Mutations in a nanobody designed against a HicB-like antitoxin

The target is the HicB-like antitoxin of toxin-antitoxin system domain-containing protein.

Target sequence: MKYLIIIEKAVKNYSTYSPDLPGCVATGKTRETAEKNMKKAIEMHIRGLRRDHQPLPEPRSGAEYVRVG

Starting nanobody, numbered sequentially along the chain: QVQLVESGGGLVQAGGSLRLSCAASGFTGDFELVAWFRRAPGKEREFVAAILLSIDKTFYTDSVKGRFTISRDHAKNTVSLQMNSLRPEDTAVYYCAAQEDPDGIADIFGAEYWGQGTRVTVSA

All structures and effects on binding described here are computed predictions, not measurements.

The first trial makes F109P in the binder's CDR3, where F109 rests against H45, G48 and L49 of a target helix. Predicted affinity falls far below that of the starting design, which remains the running best. The variant cannot be placed reliably on the target. Proline probably fails to cover the helix as the aromatic ring does, and may also distort the loop.

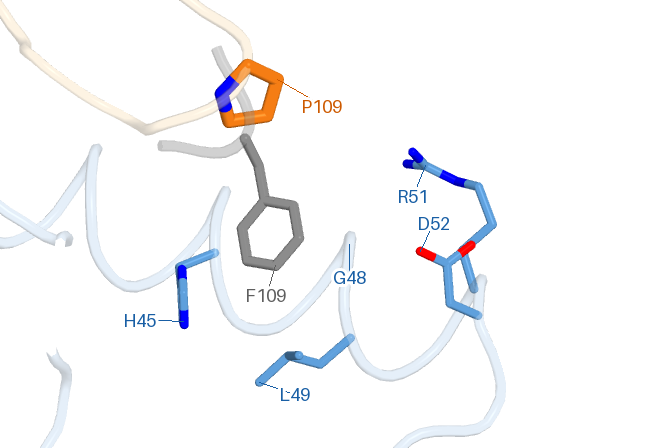
F109P near target H45, G48 and L49, with the old side chain in gray, the new one in orange and target residues in blue. Each close-up shows one of several predicted models, with close polar atoms joined by dashes; some don't hold up in repeat predictions, and the text doesn't count them.

Trial 2 tests G104L at a CDR3 glycine whose backbone hydrogen-bonds to that of target T27. With this mutation, the nanobody is expected to bind much less strongly. L104 keeps that bond and adds another to T27, so the contacts do not explain the loss. The loop may need a conformation that glycine adopts more easily.

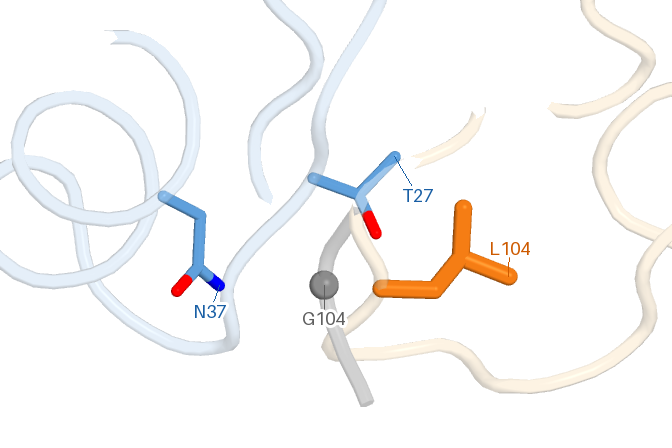
G104L beside target T27 and N37.

Trial 3 is I55L+I108L. In CDR2, I55 touches target A10, S15 and Y17, while I108 in CDR3 pairs its backbone with target G23 and lies against G23 and H45. The variant's computed affinity comes out far behind the running best. L55 adds contact with target E8, but L108 loses H45, and the salt bridge from binder framework R45 to target D52 disappears. Both positions stay hydrophobic, which suggests a problem of shape at one or both.

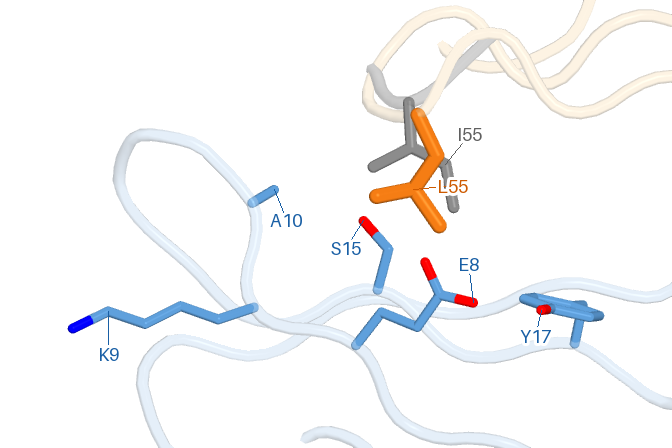
I55L among target E8, A10, S15 and Y17.

Trial 4 makes A106V+D107N in CDR3. A106 touches target V25 and pairs with its backbone, while D107 contacts target C24, M44 and H45 and hydrogen-bonds to the histidine. The pair weakens the modelled interaction. V106 preserves the alanine's contacts, whereas N107 leaves H45 and bonds to the backbone of target A41. Losing the histidine bond is a plausible cause, although the two mutations are not separated.

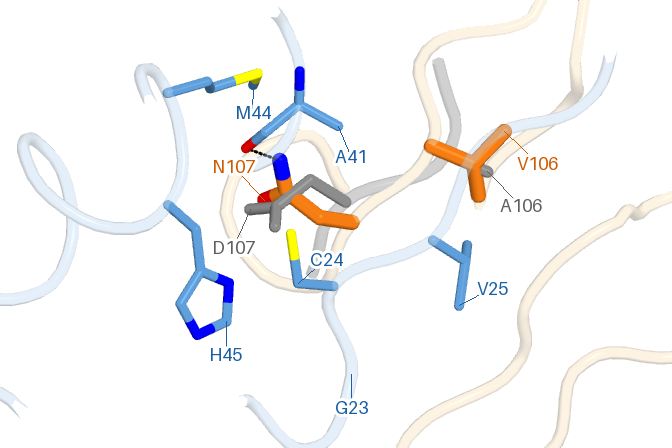
A106V+D107N with target C24, V25, A41, M44 and H45.

In trial 5, G104S+D107P replaces the glycine paired with target T27 and the aspartate bonded to target H45. Predicted affinity is sharply diminished, and no dependable binding arrangement emerges. Proline has neither a polar side chain nor a backbone NH, and serine restricts the loop more than glycine, so either could upset the fit of CDR3.

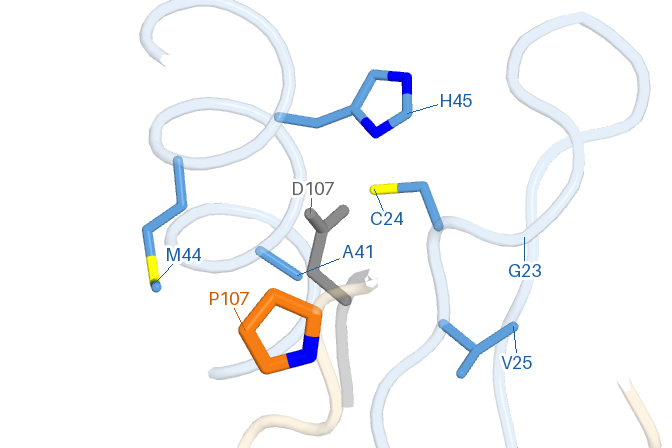
D107P near target C24, M44 and H45.

Trial 6, F59I+I105L, changes a CDR2 ring that covers target Y17, P22, G23 and V25, and a CDR3 side chain set against target helix residues K40, A41 and M44. So edited, the nanobody is predicted to bind far less strongly. I59 reaches only P22 and G23, L105 trades M44 for N37, and binder S54 loses its hydrogen bond to target S15. Reduced coverage at position 59 is a likely contributor, though the shift along the helix may also matter.

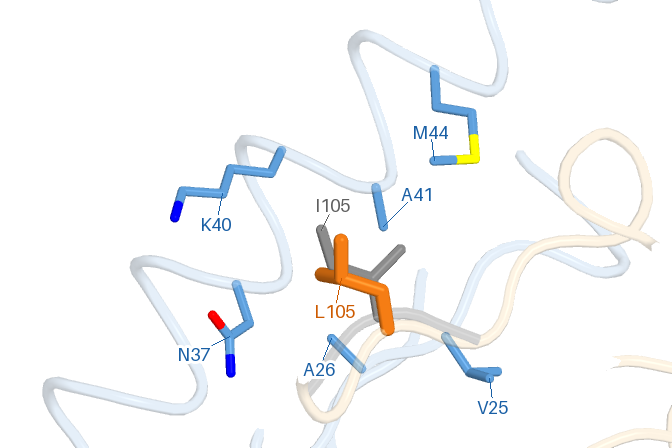
I105L with target N37, K40, A41 and M44.

Trial 7 applies D107T alone to the aspartate that lies against target C24, M44 and H45. Its modelled affinity comes out ahead, and it becomes the running best. T107 still touches M44 and hydrogen-bonds to H45. Binder D103 and I105 gain contacts with target N37, although binder R45 loses its salt bridge. Threonine probably suits this partly hydrophobic site because it supplies the hydrogen bond without taking a charge out of water.

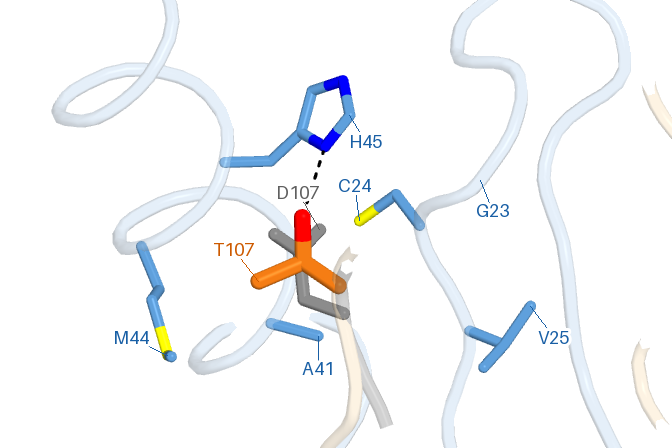
D107T beside target C24, M44 and H45.

Trial 8 adds A106L+F109Y to the D107T design, in which A106 pairs with the backbone of target V25 and F109 covers target H45, G48 and L49. The combination leaves the predicted interaction about as strong as before and is not retained. L106 adds side-chain contact with V25, Y109 extends to target D52, and the salt bridge from binder R45 returns. Both sites apparently have room for larger residues, but the added contacts bring no net gain.

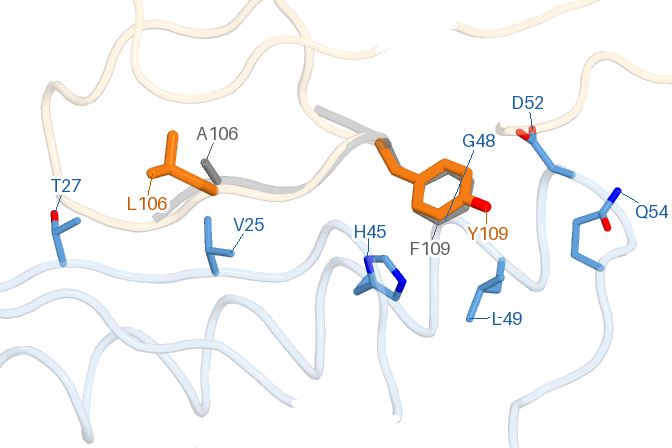
A106L+F109Y with target V25, H45, G48, L49 and D52.

Trial 9 introduces L52Y+F59Y+G104Y. In CDR2, L52 touches target V25 and F59 spans target Y17, P22, G23 and V25, while G104 in CDR3 bonds to target T27. Computed affinity drops steeply against the running best. The complex is too uncertain for contacts to be assigned. The added bulk may crowd the target's strands, but no single tyrosine can be blamed.

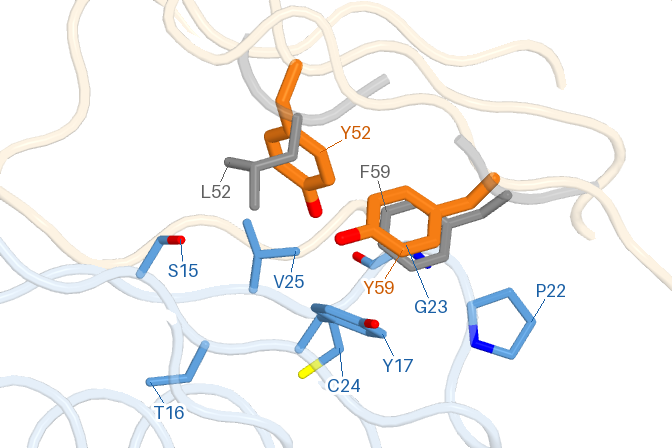
L52Y+F59Y near target Y17, P22, G23 and V25.

Trial 10 tests I55R+A106L+F109Y. Beforehand, I55 contacts target E8, A10, S15 and Y17, A106 pairs with target V25, and F109 sits on the target helix. This variant is expected to bind more strongly, and all three mutations are carried forward. R55 touches only S15, L106 leans on V25, and Y109 keeps the helix contacts. In the framework, binder E44 meets target H53 and binder R45 engages target D52 and Q54. Since A106L+F109Y is neutral in trial 8, I55R appears to make the difference. Attraction to the nearby acidic E8 could contribute, although this model shows no salt bridge there.

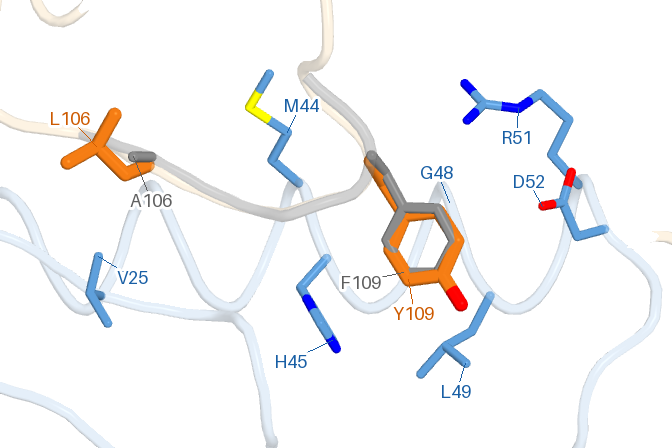
A106L+F109Y among target V25, M44, H45, G48 and L49.

Trial 11 makes I105H+I108L in CDR3, where I105 rests on target N37, K40 and A41, and I108 contacts target G23 and H45. Predicted affinity comes out far behind the running best. H105 shifts to target A26, A41 and M44, L108 loses the backbone bond to G23, and binder R45 lets go of target D52 and Q54. Both variants containing I108L fare badly, suggesting that branching close to the backbone matters here, but each carries another mutation.

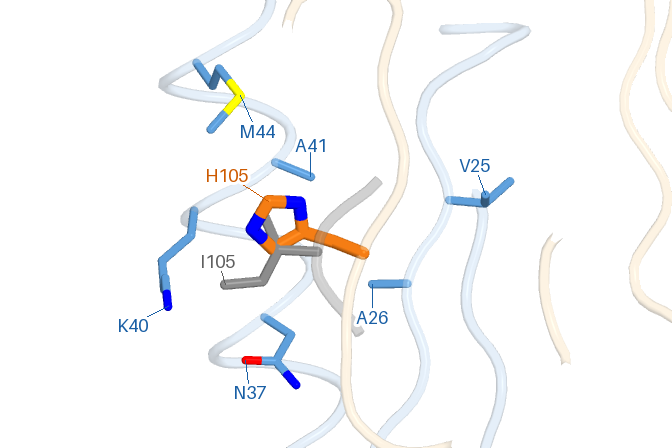
I105H with target A26, N37, K40, A41 and M44.

Trial 12 applies K57R to a CDR2 lysine lying against target Y17. The mutation leaves the modelled binding strength essentially unchanged, so the lysine stays. R57 keeps the Y17 contact and forms a salt bridge with target E8. The cost of desolvating and ordering the charged groups may cancel their attraction.

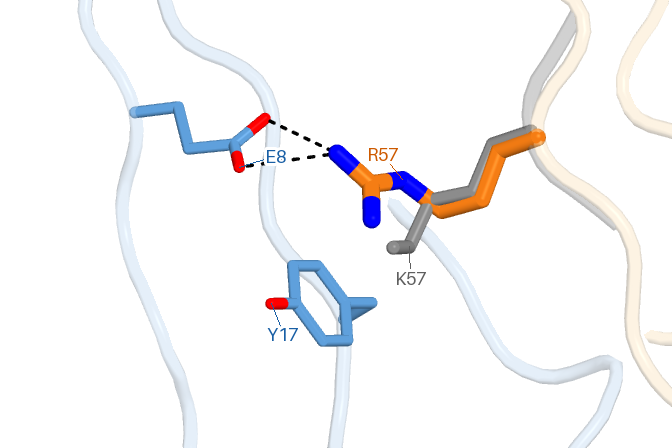
K57R beside target E8 and Y17.

Trial 13, R55S+G104I, replaces the arginine touching target S15 and the glycine bonded to target T27. Expected affinity is greatly diminished. S55 has no lasting contact with the target, and I104 loses the backbone bond and only grazes target A26, T27 and N37. Binder D103 also loses its bond to N37. A branched residue at 104 probably dislodges this part of the loop, and removing the arginine may add to the loss.

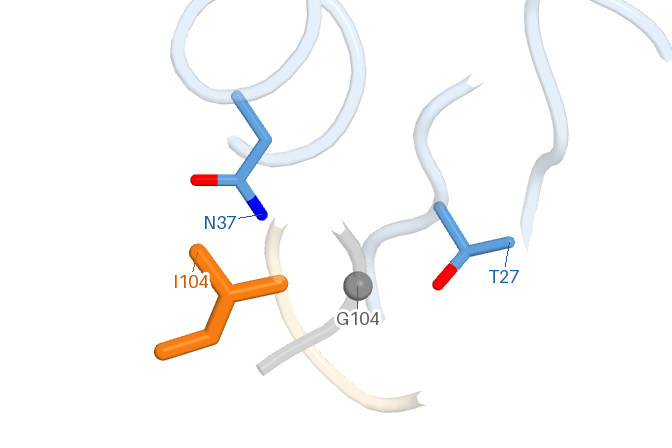
G104I near target T27 and N37.

Trial 14 makes G29S+Q99V, in CDR1 and CDR3 respectively, at positions with no consistent target contact. With these mutations the nanobody is predicted to bind more strongly, and both join the running best. Neither new residue engages the target steadily, so direct contacts do not account for the gain. One or both may help the loops hold their binding shape.

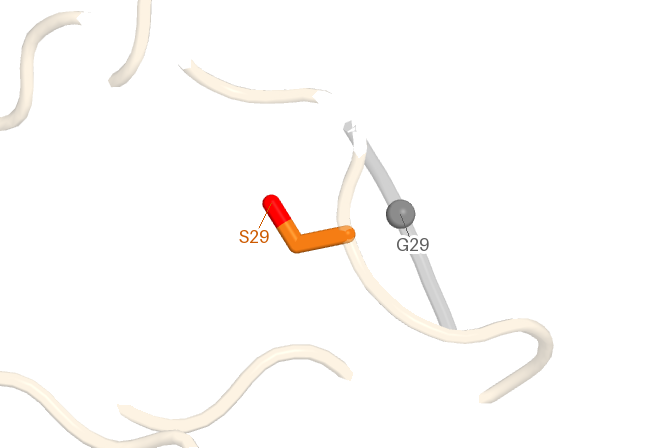
G29S, with no target residue close enough to be drawn.

Trial 15 tests I108V at the isoleucine that pairs with the backbone of target G23 and touches target H45. Computed affinity comes out about even, and the isoleucine is kept. V108 no longer reaches H45 but preserves the G23 bond and packing. The H45 contact at this position therefore seems dispensable, and its loss alone is unlikely to explain trial 3.

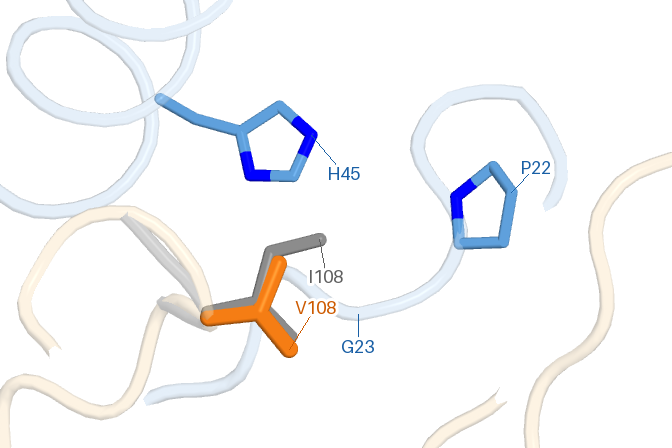
I108V with target P22, G23 and H45.

Trial 16, R55I, restores the starting residue in place of an arginine that, in the current running best, forms a salt bridge with target E8 and touches target A10 and S15. The reversion weakens the predicted interaction. I55 makes only glancing contact with those residues. This single change supports the reading of trial 10 that a long, positively charged side chain suits the site.

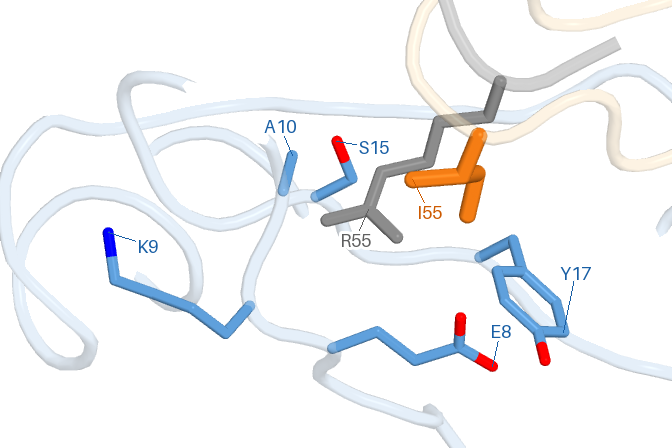
R55I among target E8, A10, S15 and Y17.

The best design overall comes from trial 14 and carries G29S+I55R+Q99V+A106L+D107T+F109Y. Its interface is modelled with confidence, and its predicted binding is far better than that of the starting nanobody.

Final sequence: QVQLVESGGGLVQAGGSLRLSCAASGFTSDFELVAWFRRAPGKEREFVAAILLSRDKTFYTDSVKGRFTISRDHAKNTVSLQMNSLRPEDTAVYYCAAVEDPDGILTIYGAEYWGQGTRVTVSA

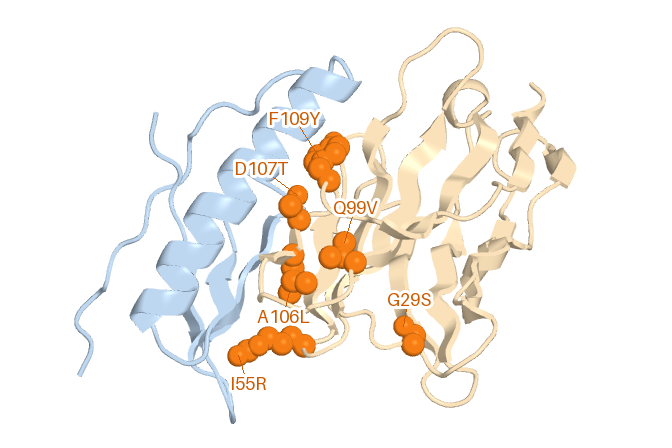
The final complex, with the target in pale blue, the binder in pale orange and side chains that differ from the start as orange spheres.

The predictions favor a binder whose CDR3 runs alongside the target's backbone, with positions 104, 106 and 108 hydrogen-bonding to target T27, V25 and G23. They favor glycine at 104 and isoleucine or valine at 108, and accept alanine or leucine at 106. Against the target helix, the preferred designs have isoleucine at 105, a neutral threonine at 107 that bonds to target H45, and phenylalanine or tyrosine at 109. In CDR2 they place arginine at 55 near target E8, lysine or arginine at 57 on target Y17, and the hydrophobic L52 and F59 over target V25. Framework E44 and R45 meet target residues D52 to Q54, and binder S29 and V99, tested only together, appear to help indirectly.

The predictions disfavor leucine at binder position 104 and proline at 109. Other replacements of G104, proline at 107, leucine at 108 and substitutions at 52, 59 or 105 also accompany large predicted losses, though only in combinations. Added contacts alone are a poor guide, and the favored designs all preserve the backbone pairing of CDR3.